The target is an acyl carrier protein from the TACK group.

Target sequence: MSSVEEKVKKIIADVFNVKPEDLKDETSFVADLRAKSADVVELIALLEEEFKIEIPLSEALKNRTVGDACRYIERKISGG

Starting nanobody (both chains are numbered sequentially): EVQLVESGGGLVQAGGSLRLSCVASGITLSKYILAWYRQPPGNERDWVATIFNKRTYYADSVKGRFTVSRDNAKNTLYLQMNSLEPEDTATYYCWDRRNKIWGQGTLVTVSS

Structure prediction before any mutation:
């Protein structure tokens, strides 16, 4: 597990009140974590602060799984 | 003691306006993620608005009518509520995500 992936999973786990080790790449925000609009907004805010990046809501909504989110963050910090 | 205290609630006619305040004591109010939630009578707490740095987000039901803001000098989070409807009747709570604390709530009743 990369350092980025570890940090992303810890933040997701905190927002959704689960253990980071229970999050898998295929874990769905909507179907598995029951994400609501408030959760997505909090997640965006925490990730932007942690990684010092901007995450437009429209881009965030394209990430259906935890694995998608990790890959998205890795791309953003690697060059945009 | 660390507390968030909401005020500004009351009885207002439909179409009216209220401004809610949330004042922190014992801590500096977090600037990372601050939010307003509301709990209609007999229902779950619903998200209303979030402010993070200079960005604001709103639930669809309040977009265009409510404005969240903060005043760091006064250690206060605000919710300006305009064009109030009876469906806005609820106890309103502020939430500081960083410190993971809720306020005590302030009741807003909107009569038709």
């Amino acid at each position: 597990m990369s350092s980025v992936e570890e940090k992303v999973k810890k933040i997701i786990a905190d927002v959704f009140n689960v253990k980071p080790e229970d999050l898998k790449d295929e874990t769905s925000f909507v179907a598995d974590l029951r994400a609501k609009s408030a959760d997505v907004v909090e997640l965006i805010a925490l990730l932007e602060e942690e990684f010092k990046i901007e995450i437009p809501l429209s881009e965030a909504l394209k990430n259906r799984t935890v694995g998608d989110a990790c890959r998205y963050i890795e791309r953003k910090i690697s060059g945009g | 003691e660390v507390q968030l205290v909401e005020s500004g609630g009351g009885l207002v006619q439909a179409g009216g306006s209220l401004r809610l305040s949330c004042v922190a004591s014992g801590i500096t109010l977090s600037k990372y993620i601050l939010a307003w939630y509301r709990q209609p009578p007999g229902n779950e707490r619903d998200w209303v608005a979030t402010i993070f740095n200079k960005r604001t987000y709103y639930a669809d039901s309040v977009k265009g009518r409510f404005t969240v803001s903060r005043d760091n000098a006064k250690n206060t989070l605000y919710l300006q509520m305009n064009s109030l409807e009876p469906e806005d009747t609820a106890t309103y709570y502020c939430w500081d995500r960083r410190n993971k604390i809720w306020g005590q709530g302030t009741l807003v009743t909107v009569s038709s």

All structures and effects here are computed predictions, and real binding may differ.

Assume Y32D+F52L is introduced into the starting nanobody, our first reference. Is binding predicted to drop?

Prediction: Yes, it drops. In CDR1, Y32 rests against the target's E49, while D32 finds no lasting contact and may be repelled by that glutamate. In CDR2, leucine keeps F52's contact with the target's A45. Either mutation could be responsible.

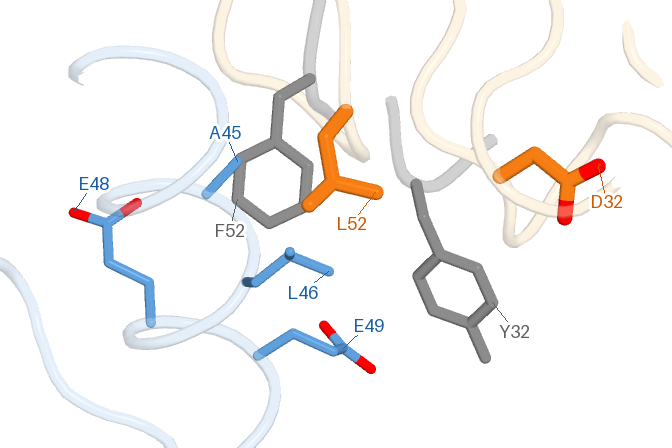
Y32D+F52L near the target's A45 and E49, with old side chains gray, new ones orange and target residues blue. These views use one predicted model apiece and draw its polar contacts as dashes; the text follows the consensus of the predictions, so the two can differ.

Which label fits R97N+K100I: beneficial, detrimental or neutral?

Prediction: Strongly detrimental. In CDR3, R97 forms salt bridges with the target's D14 and E42, and K100 with D14. With both positive charges gone, the candidate has no reliable pose, suggesting that this acidic patch needs a countercharge.

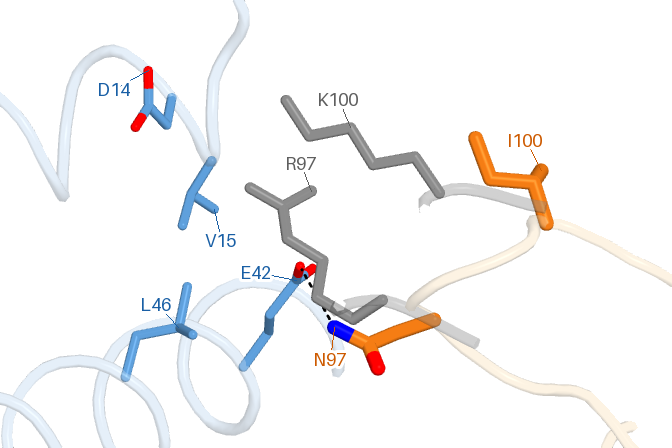
R97N+K100I near the target's D14 and E42.

What does I33Y+Y57W do to binding?

Prediction: Improvement. In CDR1, Y33 keeps I33's contacts with the target's E42 and A45 but loses L46. In CDR2, W57 extends Y57's packing from the target's V41 to A45, while elsewhere R97 loses a hydrogen bond to the target's D14 backbone. Larger rings may cover this helix better, though neither mutation can be credited alone. This candidate becomes the reference.

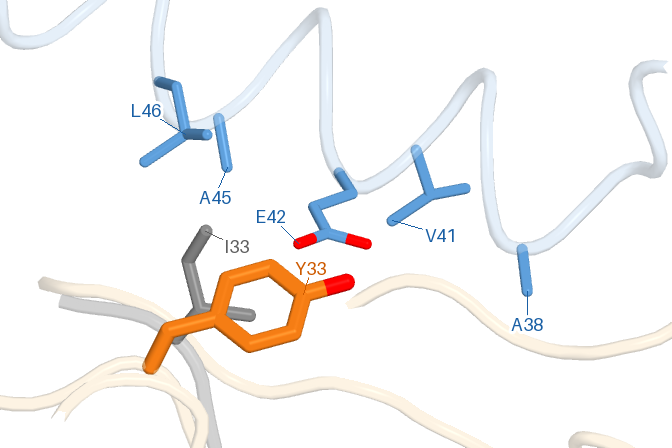
I33Y beside the target's E42, A45 and L46.

Would I regret ordering F52L on its own?

Prediction: Probably, as binding gets much worse. F52 now spans the target's A45 and E49, whereas leucine reaches only A45. Framework residue W47 also loses the target's S37. The broad ring seems to supply coverage that leucine cannot.

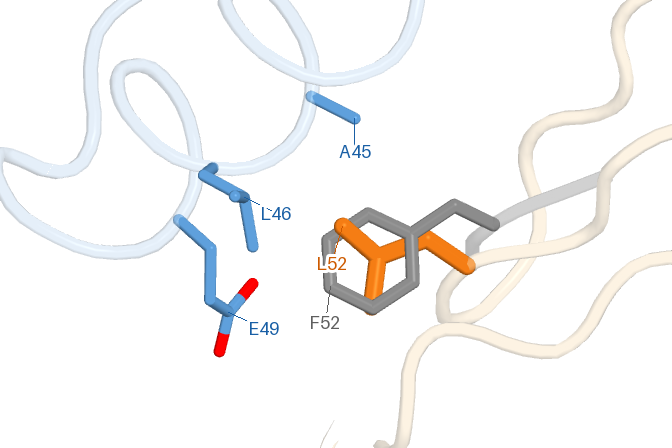
F52L beside the target's A45 and E49.

Suppose we introduce L29I+N53R. Is binding expected to fall?

Prediction: No, it rises. In CDR2, N53's hydrogen bond to the target's E49 becomes a salt bridge from R53, although R55 loses some packing against the target's E48. The charge pairing is a plausible cause, but an indirect effect from CDR1 position 29, which has no steady target contact before or after, remains possible. Both mutations join the reference.

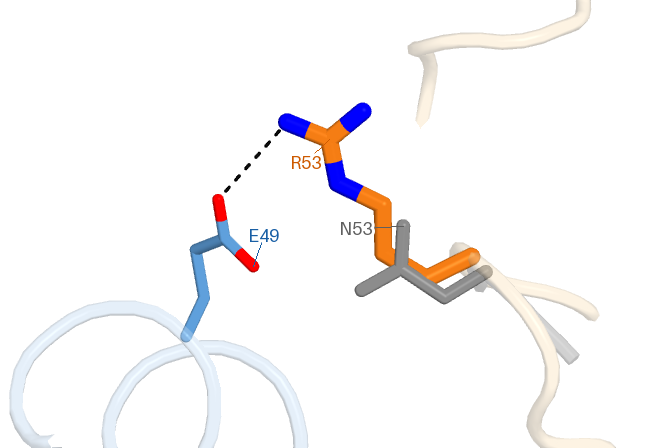
N53R beside the target's E49.

Is Y32H+F52L beneficial, detrimental or neutral?

Prediction: Neutral. Neither tyrosine nor histidine at 32 holds a steady target contact here, and L52 again keeps the target's A45 while losing E49. A level result can mean two harmless mutations or two that cancel.

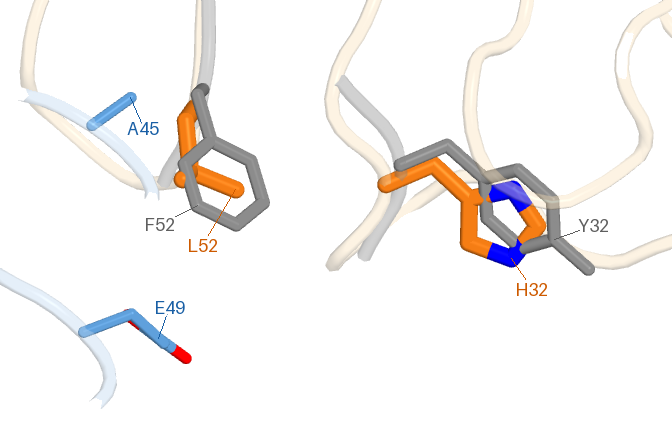
Y32H+F52L with the target's A45 and E49.

What verdict describes the effect of F52L alone on the current reference?

Prediction: Decline. Leucine again gives up the target's E49, and W47 loses the target's S37. R53 gains packing against E49, apparently too little to compensate. This hints that Y32H offsets a real cost in the previous candidate.

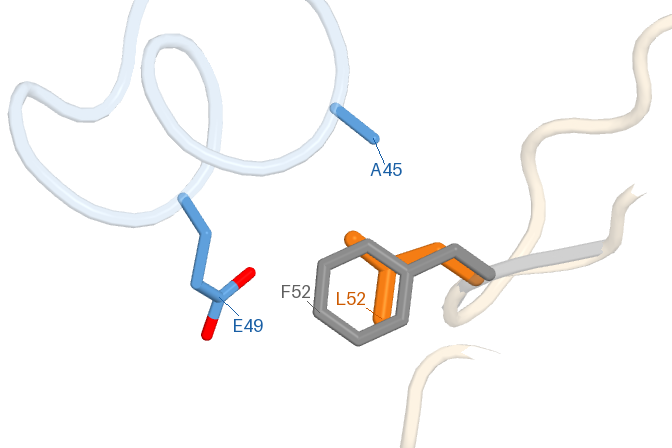
F52L near the target's A45 and E49.

Is Y33L+R53E an order I would regret?

Prediction: Probably, since binding weakens. Y33 packs against the target's E42 and A45 and here hydrogen-bonds to the E42 backbone; leucine retains only the E42 packing. E53 replaces the salt bridge to the target's E49 with two negative charges side by side, a likely penalty.

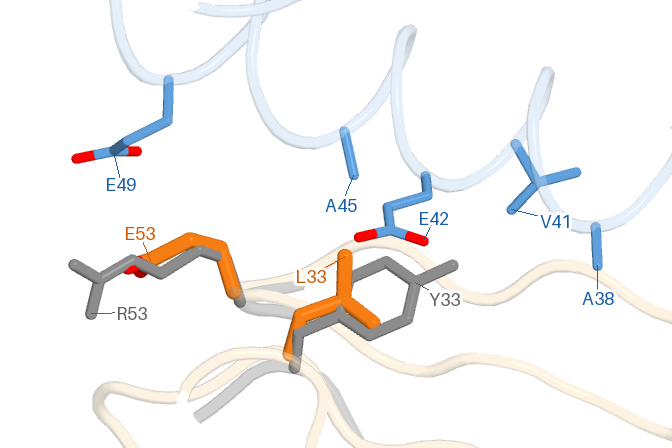
Y33L+R53E with the target's E42, A45 and E49.

Assume R55K is introduced. Is binding predicted to drop?

Prediction: No, it stays about level. Lysine preserves this CDR2 position's salt bridge to the target's E48, so either long, positive side chain appears to serve. The reference keeps R55.

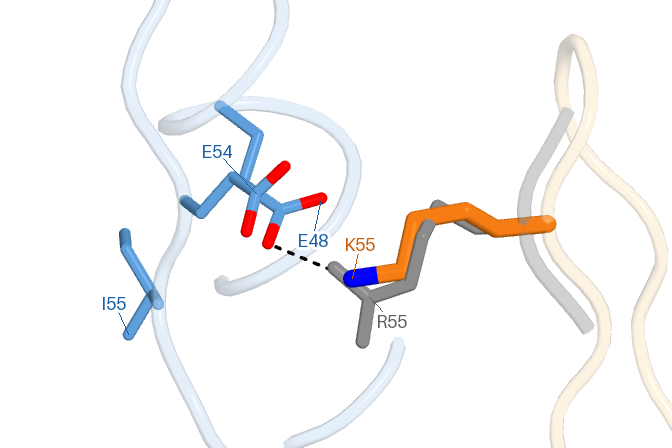
R55K beside the target's E48.

Choose a label for F52V: beneficial, detrimental or neutral?

Prediction: Strongly detrimental. The ring covering the target's A45 and E49 gives way to a short, branched side chain, and no dependable pose emerges. As with leucine, being hydrophobic seems insufficient without phenylalanine's reach.

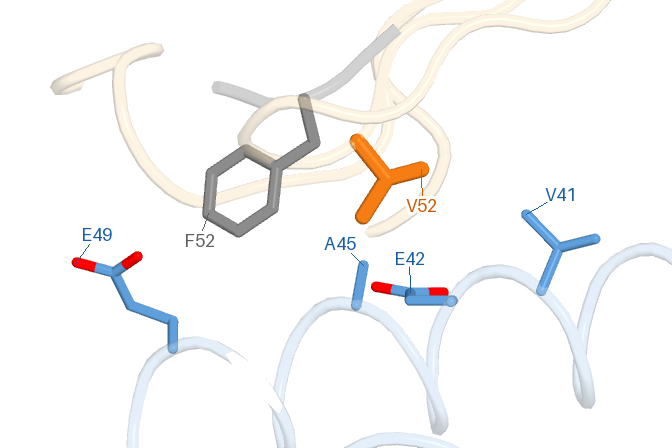
F52V near the target's A45 and E49.

How does R55Y affect binding?

Prediction: Decline, and a steep one. Uncharged tyrosine cannot form the salt bridge to the target's E48, and the binder's placement becomes uncertain. Since lysine is tolerated, the positive charge is probably what matters.

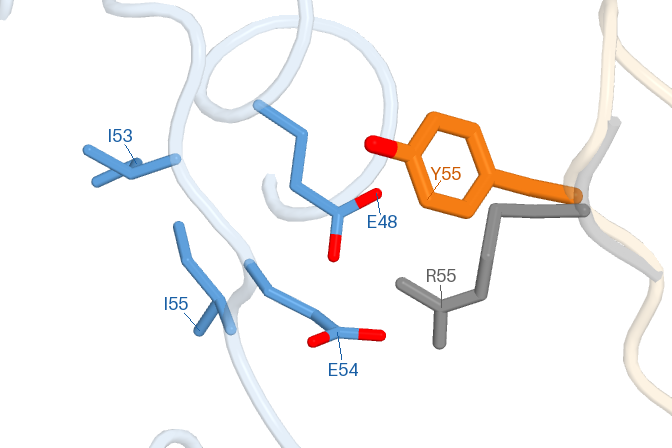
R55Y, laid onto the reference's pose, near the target's E48.

Would I regret ordering Y33L+R97Y?

Prediction: Probably, because binding falls sharply. L33 still touches the target's E42 and A45 but lacks the backbone hydrogen bond. Y97 lies against E42 without arginine's salt bridges to it and to D14. Packing seems a poor substitute for charge here, though both mutations may contribute.

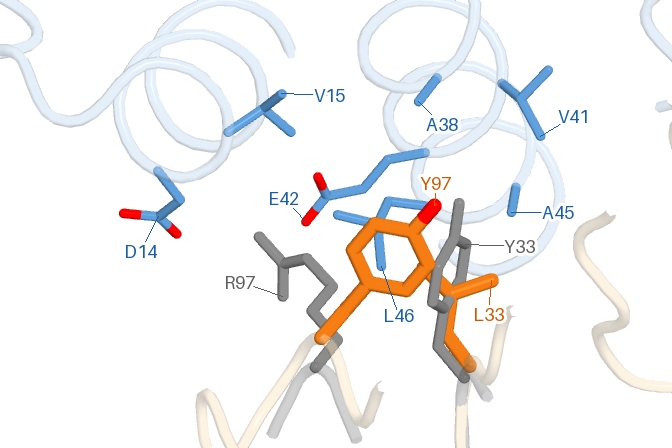
Y33L+R97Y with the target's D14, E42 and A45.

Suppose we make Y33L+W57Y. Is binding expected to weaken?

Prediction: Yes, greatly. W57 covers the target's V41, I44 and A45 in this reference, while tyrosine keeps only V41 among these. L33 also loses A45 and the hydrogen bond to the target's E42 backbone. New hydrogen bonds, from Y57 to the target's E48 and from R97 to its D14 backbone, apparently cannot replace the lost hydrophobic cover.

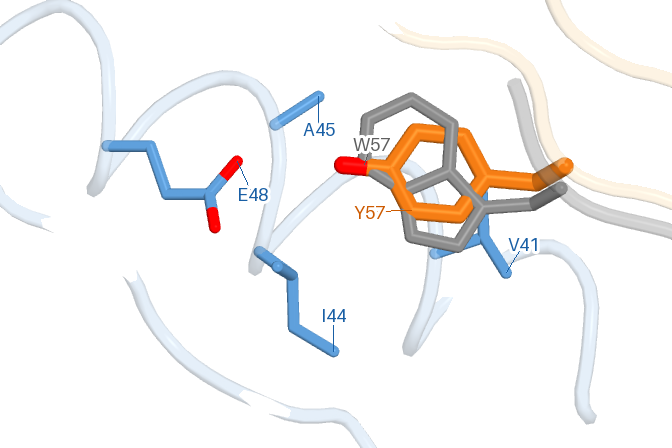
W57Y beside the target's V41, I44, A45 and E48.

Is Y33L+R97F best called beneficial, detrimental or neutral?

Prediction: Detrimental. F97 spreads over the target's D14, V15, E42 and L46, and the binder's W95 gains a hydrogen bond to E42. However, both of R97's salt bridges vanish, and L33 keeps only its E42 packing. The broader contact may explain why the loss is milder than with Y33L+R97Y.

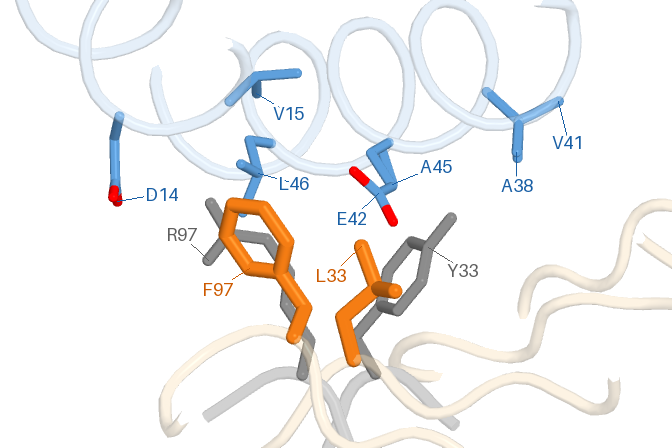
Y33L+R97F with the target's D14, V15, E42 and L46.

Which verdict sums up the effect of Y32H?

Prediction: Improvement. Neither side chain touches the target steadily, so the contacts do not explain the gain. It does fit the idea that Y32H offsets F52L when they are paired. H32 is carried into the reference.

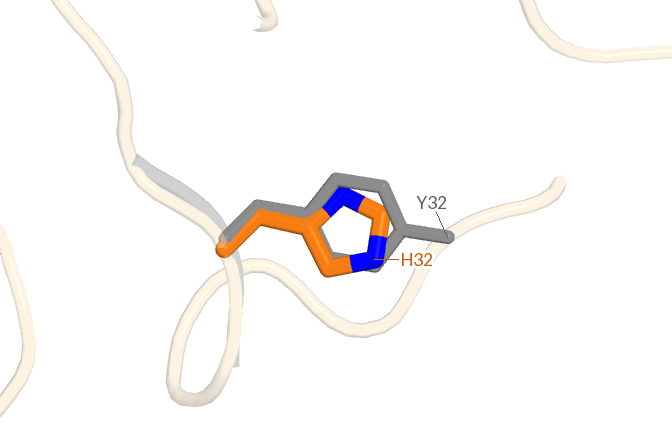
Y32H, with no target residue close enough to draw.

Is Y33L+R53G something I would regret ordering?

Prediction: Not really, as binding is about unchanged. L33 keeps the target's E42 but loses A45, and glycine gives up the salt bridge to its E49. Neither contact seems essential in this reference, which stays as it is. The loss with Y33L+R53E may therefore owe more to repulsion than to the missing bridge.

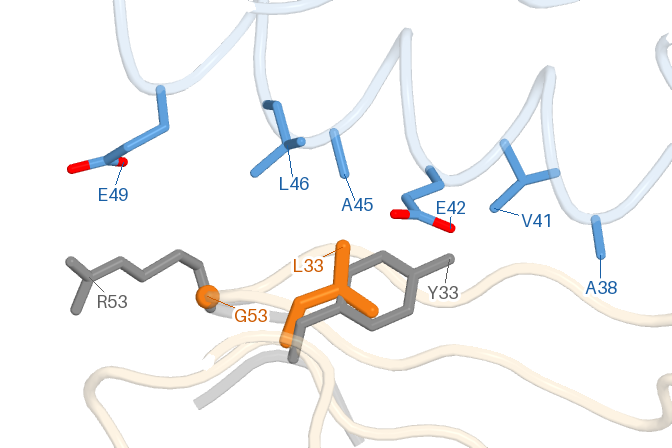
Y33L+R53G with the target's E42, A45 and E49.

Assume R53Y+R97T is introduced. Is binding predicted to drop?

Prediction: Yes, severely. The arginines that pair with the target's E49, D14 and E42 are both removed, and no trustworthy pose remains. Because position 53 can tolerate losing its charge, R97T is the likelier cause, although tyrosine's bulk could also matter.

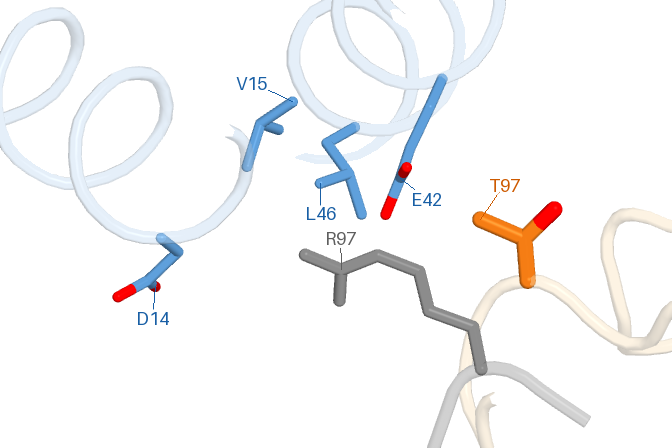
R97T near the target's D14 and E42.

Which label suits T50G+R97S: beneficial, detrimental or neutral?

Prediction: Strongly detrimental. In CDR2, glycine loses T50's packing on the target's V41. S97 hydrogen-bonds to the target's E42 but forfeits both salt bridges and the L46 contact, and W47 leaves the target's S37. Y33 picks up V41, and K100 gains a salt bridge to E42 and a hydrogen bond to the D14 backbone, yet these seem unable to make up for the two shortened side chains.

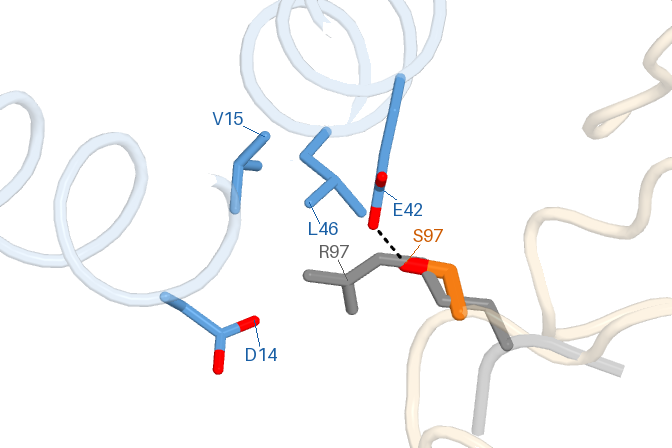
R97S near the target's D14, E42 and L46.

The best design overall carries L29I+Y32H+I33Y+N53R+Y57W. It is predicted to bind far better than the starting nanobody, with a confidently modelled interface.

Final sequence: EVQLVESGGGLVQAGGSLRLSCVASGITISKHYLAWYRQPPGNERDWVATIFRKRTWYADSVKGRFTVSRDNAKNTLYLQMNSLEPEDTATYYCWDRRNKIWGQGTLVTVSS

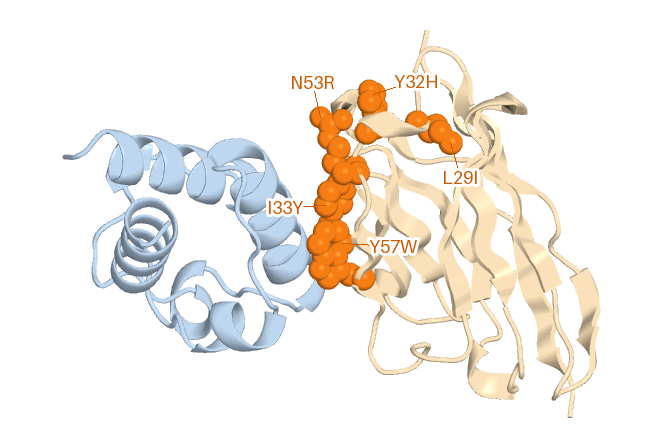
The final complex, with the target pale blue, the binder pale orange and side chains that differ from the start as orange spheres.

The predictions favor a binder that covers the target's helix around V41 and A45 with large aromatic side chains. F52, over A45 and E49, has the clearest support, and W57 on V41 and A45 is likely important too. W47 adds packing on the target's S37, A38 and V41, and T50 on V41. Y33 lies on the target's E42 and A45, though leucine can be tolerated there. Histidine is preferred to tyrosine at binder position 32, for reasons the contacts do not reveal.

Around this core, the predictions favor positive charges facing the target's acidic residues: R97 for D14 and E42, and arginine or lysine at 55 for E48. R53 pairs with the target's E49 but appears more dispensable. They argue against smaller aliphatic side chains at 52, uncharged replacements at 55 or 97, and acidic residues near the target's E49.